The target is a bacterial reactive intermediate/imine deaminase: MVAGELVFTSGQIGIDPKTSEMVEGGFEAQAEQVLRNLAAVLEAAGSDMSQVLKTTVFLADMDDFNKMNEIYRRHFKEDPPARSTVQVARLPRNARIEIEAVALVRK

The starting design is a 74-residue minibinder: MRRRVRLIIFVLNARTGEVREYTFTIDVDVPDDGEELFRLARRLARRLMSAVLESLDDKAYEVVAARVRVEDDN

Predicted starting complex, target first:
Amino acid sequence: MVAGELVFTSGQIGIDPKTSEMVEGGFEAQAEQVLRNLAAVLEAAGSDMSQVLKTTVFLADMDDFNKMNEIYRRHFKEDPPARSTVQVARLPRNARIEIEAVALVRK
Amino acid sequence: MRRRVRLIIFVLNARTGEVREYTFTIDVDVPDDGEELFRLARRLARRLMSAVLESLDDKAYEVVAARVRVEDDN
């Protein structure tokens, strides 16, 4: 079976694309920015958030899981992607959260 | 089965906003099983994303996505 065209994104962290700086405001601000950055990368590759099949969420601290989940749900609507969430020892730039995705290209 | 796989690697310059695309076409044996096909696509994407990243001359460039398509070849 040939699945359509696939997009694999790099891991996104909470960097403001206009300033190239980590957003201020703690975990919640970083999580919001990560999801906005992911949406932008998907759009650039001919996809969008509704086409995401799978995400992997990397957390610096699993105690942020509930905060992550609250924010994440606002960005993935009715048919959310499969998700893996793991805690890591450290993320780039001391980020609190990183997300990568696999998606279909829009037809 | 031998198929043509097209990959596009998307690169963004964080300083300028410039987007570059690098297109690769590879003839490979593609498995019939969908799970195996997905794994092949992911492996190829990761390898080419890494190779493109290593080839970039301006460190403001970052690889942001890979797009993978298996083409029917008759």

The binder lays its third strand alongside a target strand, with backbone hydrogen bonds from binder V68, A66 and V64 to target L6, F8 and S10. Its helix covers the neighbouring surface: binder F38 meets target L6, F8 and V102, while binder A41, R42 and A45 gather around target F8. Binder R67 forms a salt bridge with target E5. All structures and binding effects described here are computed, not measured.

## Design 1: R3→E/V68→A

In the R3→E/V68→A variant, predicted recognition of the target is far poorer, and the binder cannot be reliably placed. Binder R3 has no lasting target contact, whereas V68 pairs with target L6 and leans on F8. Alanine would leave that ring less covered, though the charge reversal could also be responsible.

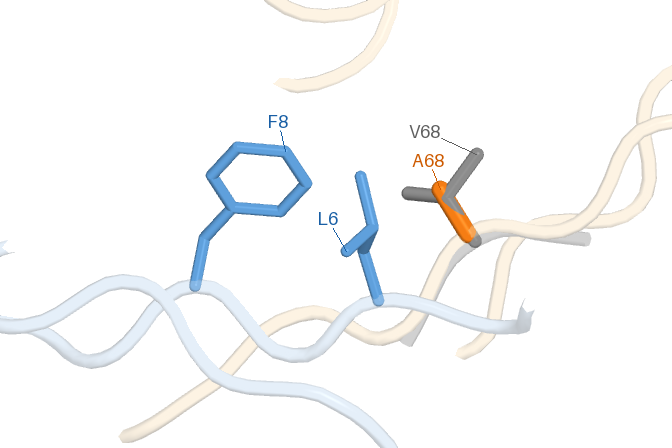
V68→A beside target L6 and F8, with the old side chain gray, the new one orange and target residues blue. The close-ups each come from a single predicted structure, whose polar contacts are dashed; the text follows the consensus of the predictions, so the two can differ.

## Design 2: R4→K

The modelled interaction between the target and the R4→K variant benefits, and this becomes the working design. Neither arginine nor lysine at this first-strand position keeps hold of the target, so the contacts do not explain the gain.

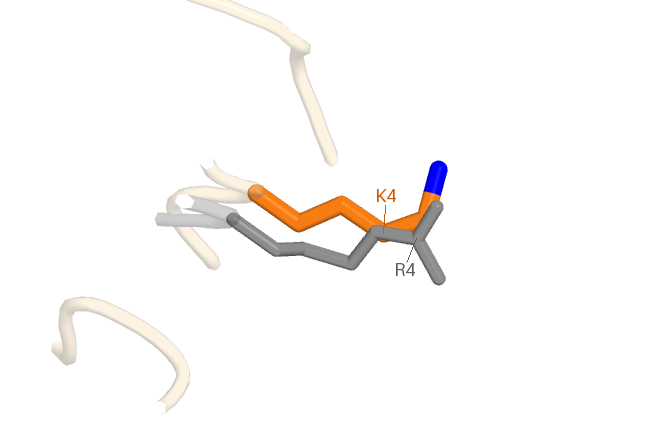
R4→K, with no target residue near enough to draw.

## Design 3: F10→R/G34→M

F10→R/G34→M: a much worse binder in prediction, with no dependable placement. Binder F10, on the first strand, rests against target A44 and A45, small nonpolar residues that offer arginine no charged partner. Binder G34, in the helix, only grazes target M1, and methionine adds bulk there. Either change could do the damage.

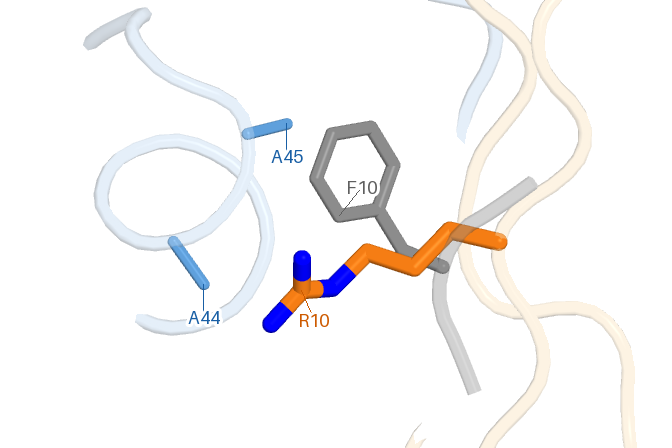
F10→R beside target A44 and A45.

## Design 4: V68→F

By the model's reckoning, the V68→F variant binds about as well as the working design, and it is not kept. The backbone pairing with target L6 survives, but the side chain now lies against L6 instead of F8, while binder F38 loses its own contact with L6. The larger ring seems merely to redistribute the nonpolar packing.

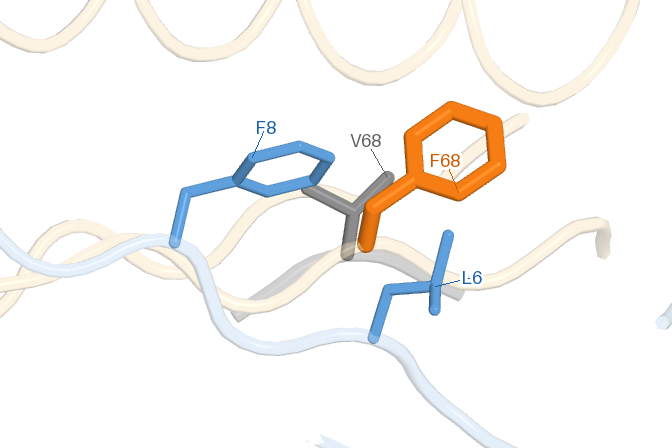
V68→F beside target L6 and F8.

## Design 5: L37→E/A45→I

L37→E/A45→I is worth a look, because it severely impairs predicted binding, leaving the binder's position uncertain. Both sites are in the helix, where L37 touches target M1 and A45 sits against target F8. Glutamate puts a charge into a nonpolar contact, and isoleucine may be too large beside the ring; their effects cannot be separated.

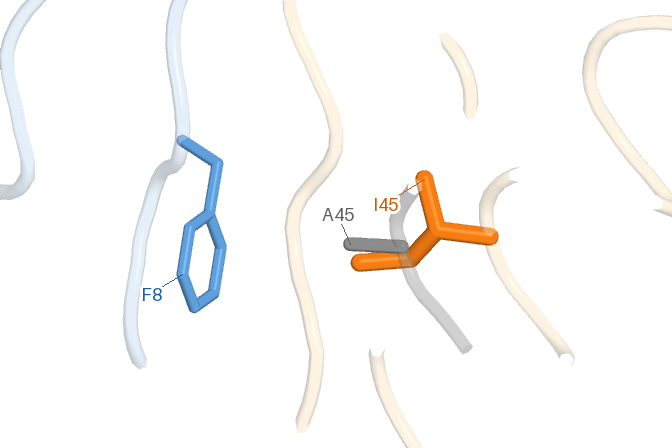
A45→I beside target F8.

## Design 6: R46→Y/R69→K

In the R46→Y/R69→K variant, computed recognition is better, and both substitutions enter the working design. Binder R46 has no persistent target contact, but tyrosine reaches from the helix to target F8. On the third strand, K69 lies against target E5 as arginine did, and a backbone hydrogen bond from binder A14 to target S20 disappears. The added aromatic packing is a plausible source of the gain, though it is not tested alone.

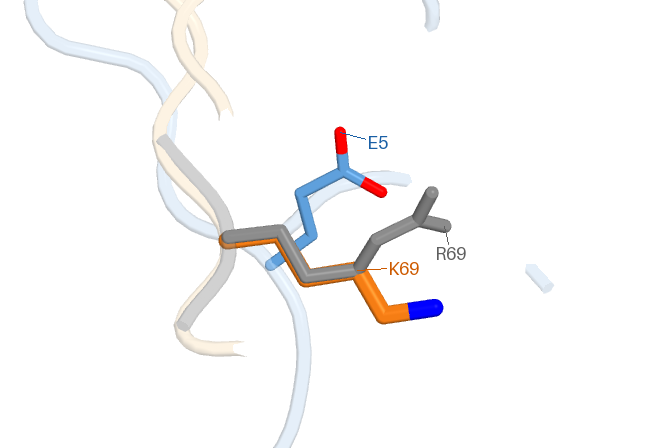
R69→K beside target E5.

## Design 7: A45→V/Y46→F

The predicted interaction with the A45→V/Y46→F variant suffers greatly. Both helix positions lose contact with target F8, as does binder R42. Binder M49 also leaves target S10 and binder F10 leaves target A44, although the A14 bond to target S20 returns. The helix appears to sit differently, perhaps displaced by the branched valine, though the missing hydroxyl may contribute.

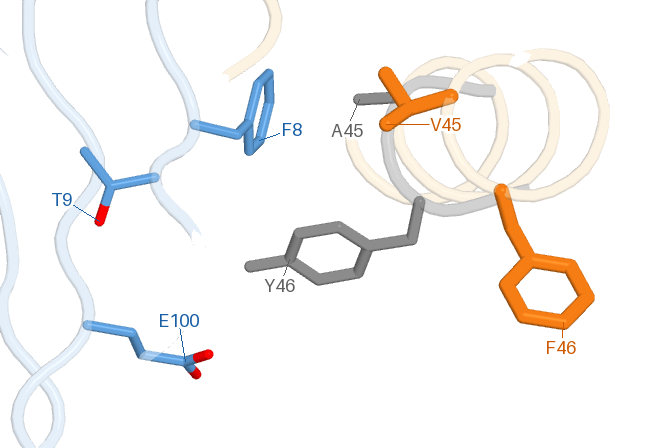
A45→V/Y46→F near target F8, T9 and E100.

## Design 8: V19→Y/M49→I

V19→Y/M49→I: a far worse binder, as modelled. On the second strand, tyrosine settles against target A44, which valine only brushes, but binder F10 loses that same contact. In the helix, isoleucine gives up methionine's contact with target S10, and binder A45 and Y46 come away from target F8. The new tyrosine contact and a restored bond from binder A14 to target S20 apparently cannot make up for the loosened helix.

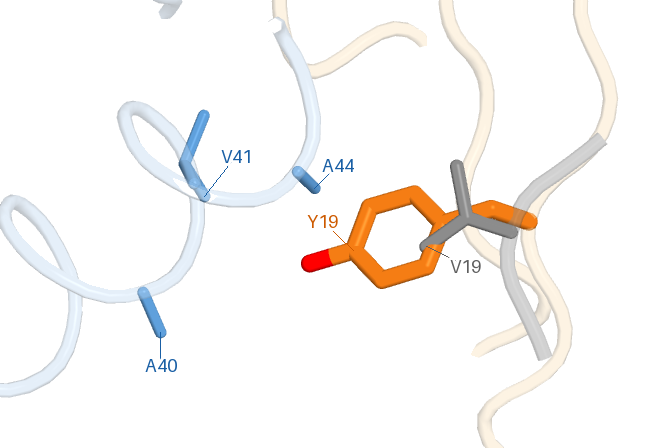
V19→Y near target A40, V41 and A44.

## Design 9: F38→Y

The model rates the F38→Y variant about as good a binder as the working design, which stays unchanged. The ring still covers target L6 and F8 but loses V102. Further along the helix, binder R42 gains a salt bridge to target E100, and Y46 a hydrogen bond to the backbone of target T9. These polar gains may simply offset the lost packing.

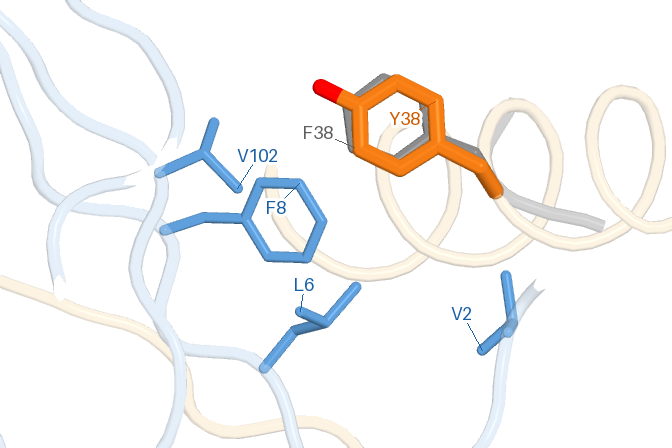
F38→Y among target V2, L6, F8 and V102.

## Design 10: R42→A/R67→Y

R42→A/R67→Y deserves a look, because it sharply impairs predicted binding, and no trustworthy complex emerges. Binder R42 normally lies against target F8, which alanine may not reach. Binder R67 forms the salt bridge to target E5, touches V7 and V105, and hydrogen-bonds to the backbone of target A45. Tyrosine cannot supply that charge, but with both arginines gone, neither can be singled out.

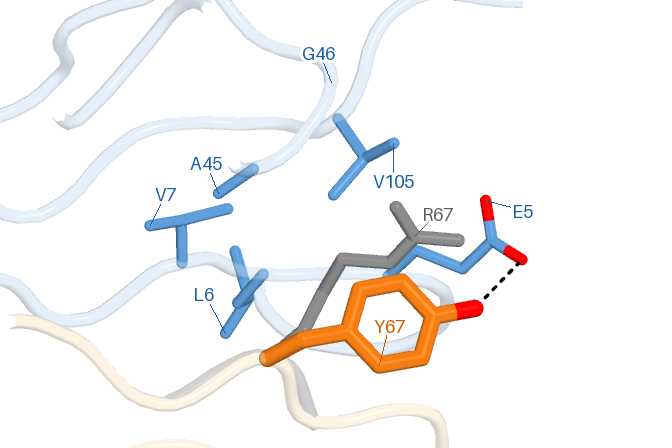
R67→Y near target E5, V7, A45 and V105.

## Design 11: M1→G/V64→I

In the M1→G/V64→I variant, recognition is predicted to be better, and the working design takes both substitutions. Binder position 1 stays clear of the interface either way. I64 keeps valine's backbone hydrogen bonds to target S10 and its contact with target V41. Isoleucine retains the β-branching that suits a strand and may fill the space more fully, but no new contact confirms this.

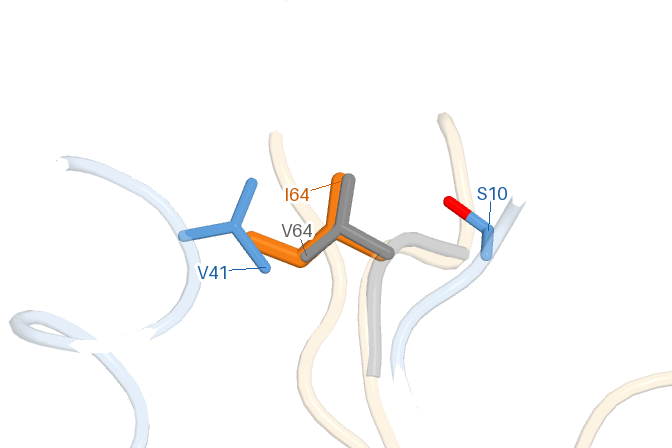
V64→I beside target S10 and V41.

## Design 12: I26→V/G34→E

The computed interaction with the I26→V/G34→E variant is essentially unaffected, and neither substitution is kept. Binder position 26, on the second strand, makes no lasting target contact with either residue. E34 reaches target M1, where glycine now has no stable contact, but this addition brings no evident benefit.

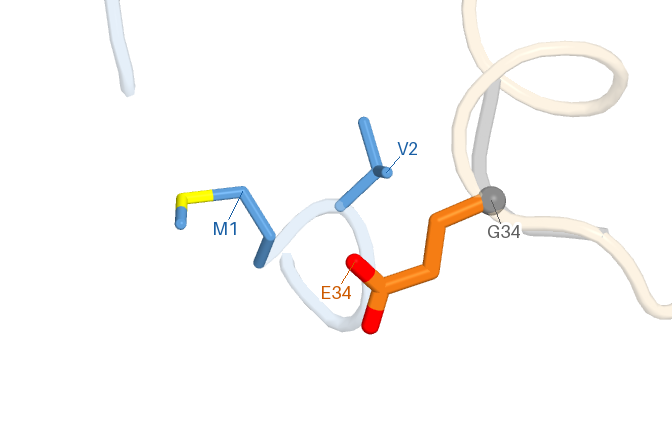
G34→E near target M1 and V2.

## Design 13: I8→V/G34→E

I8→V/G34→E: no real change in predicted binding, so the working design stands. Binder position 8, on the first strand, is out of steady contact before and after, and E34 this time just skims target V2. Its shifting contacts suggest that glutamate finds no firm partner at the target's N-terminus.

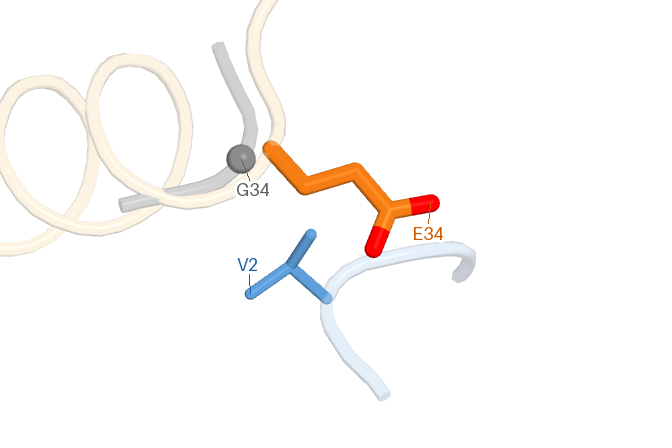
G34→E near target V2.

## Design 14: A41→V/I64→H

By the model's reckoning, the A41→V/I64→H variant is a much weaker binder than the working design. Binder V41 still touches target F8, and H64 retains the bonds to target S10 and the contact with target V41. Binder Y46 gains a hydrogen bond to the target T9 backbone, while M49 loses target S10. These modest changes hardly explain so large a drop; crowding in the helix or a polar ring against the target's valine could contribute.

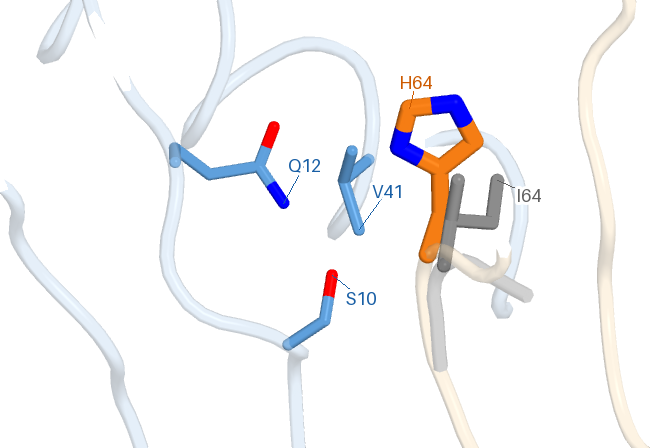
I64→H near target S10, Q12 and V41.

## Design 15: Y46→F/I64→M

Y46→F/I64→M is worth examining, because it impairs modelled binding. Binder F46 only glances off target F8 and T9, while M64 preserves isoleucine's contacts with target S10 and V41. Binder F10 loses target A44, and R67 loses target V7. As in design 7, phenylalanine engages target F8 less well than tyrosine, but again a second substitution clouds the comparison.

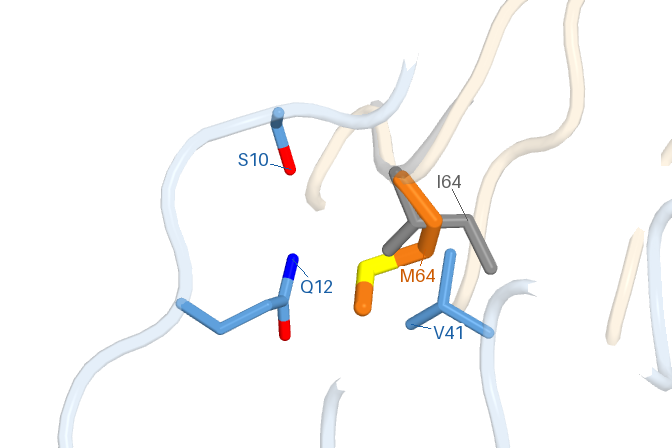
I64→M near target S10, Q12 and V41.

## Design 16: F38→R

In the F38→R variant, predicted recognition is poorer. Binder F38 covers target L6, F8 and V102, whereas arginine makes only faint contact with L6 and F8 and none with V102. Since tyrosine is tolerated here, this nonpolar patch probably prefers a broad, uncharged ring.

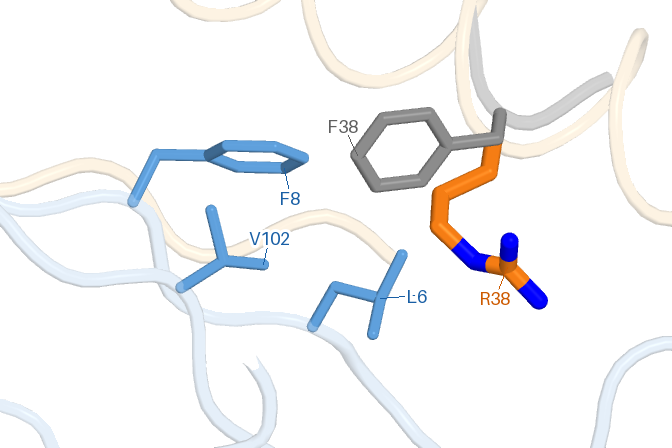
F38→R beside target L6, F8 and V102.

## What the target wants

The best design overall is design 11, carrying M1→G/R4→K/R46→Y/V64→I/R69→K. It has a confidently modelled interface and is predicted to bind far better than the starting design.

Its sequence is: GRRKVRLIIFVLNARTGEVREYTFTIDVDVPDDGEELFRLARRLAYRLMSAVLESLDDKAYEVIAARVKVEDDN

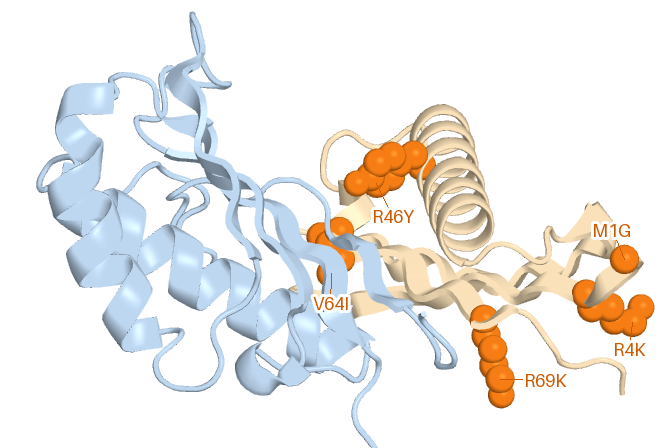
The whole final complex, with the target pale blue, the binder pale orange and side chains that differ from the start as orange spheres.

The predictions favor a binder that pairs a strand with target L6, F8 and S10 and surrounds the F8 ring with a helix. On that strand, they favor a nonpolar, β-branched residue at binder position 64, valine or phenylalanine at 68, and arginine at 67 facing target E5. In the helix, they favor an aromatic at 38, small alanines at 41 and 45, arginine at 42, tyrosine at 46, and methionine at 49 reaching target S10. Binder F10 covers target A44 and A45.

They argue against putting charge on the nonpolar patches, enlarging the helix alanines, or removing the arginines at 42 and 67 together. Of the substitutions that lower predicted binding, only F38→R is tested alone, so the other warnings rest on pairs.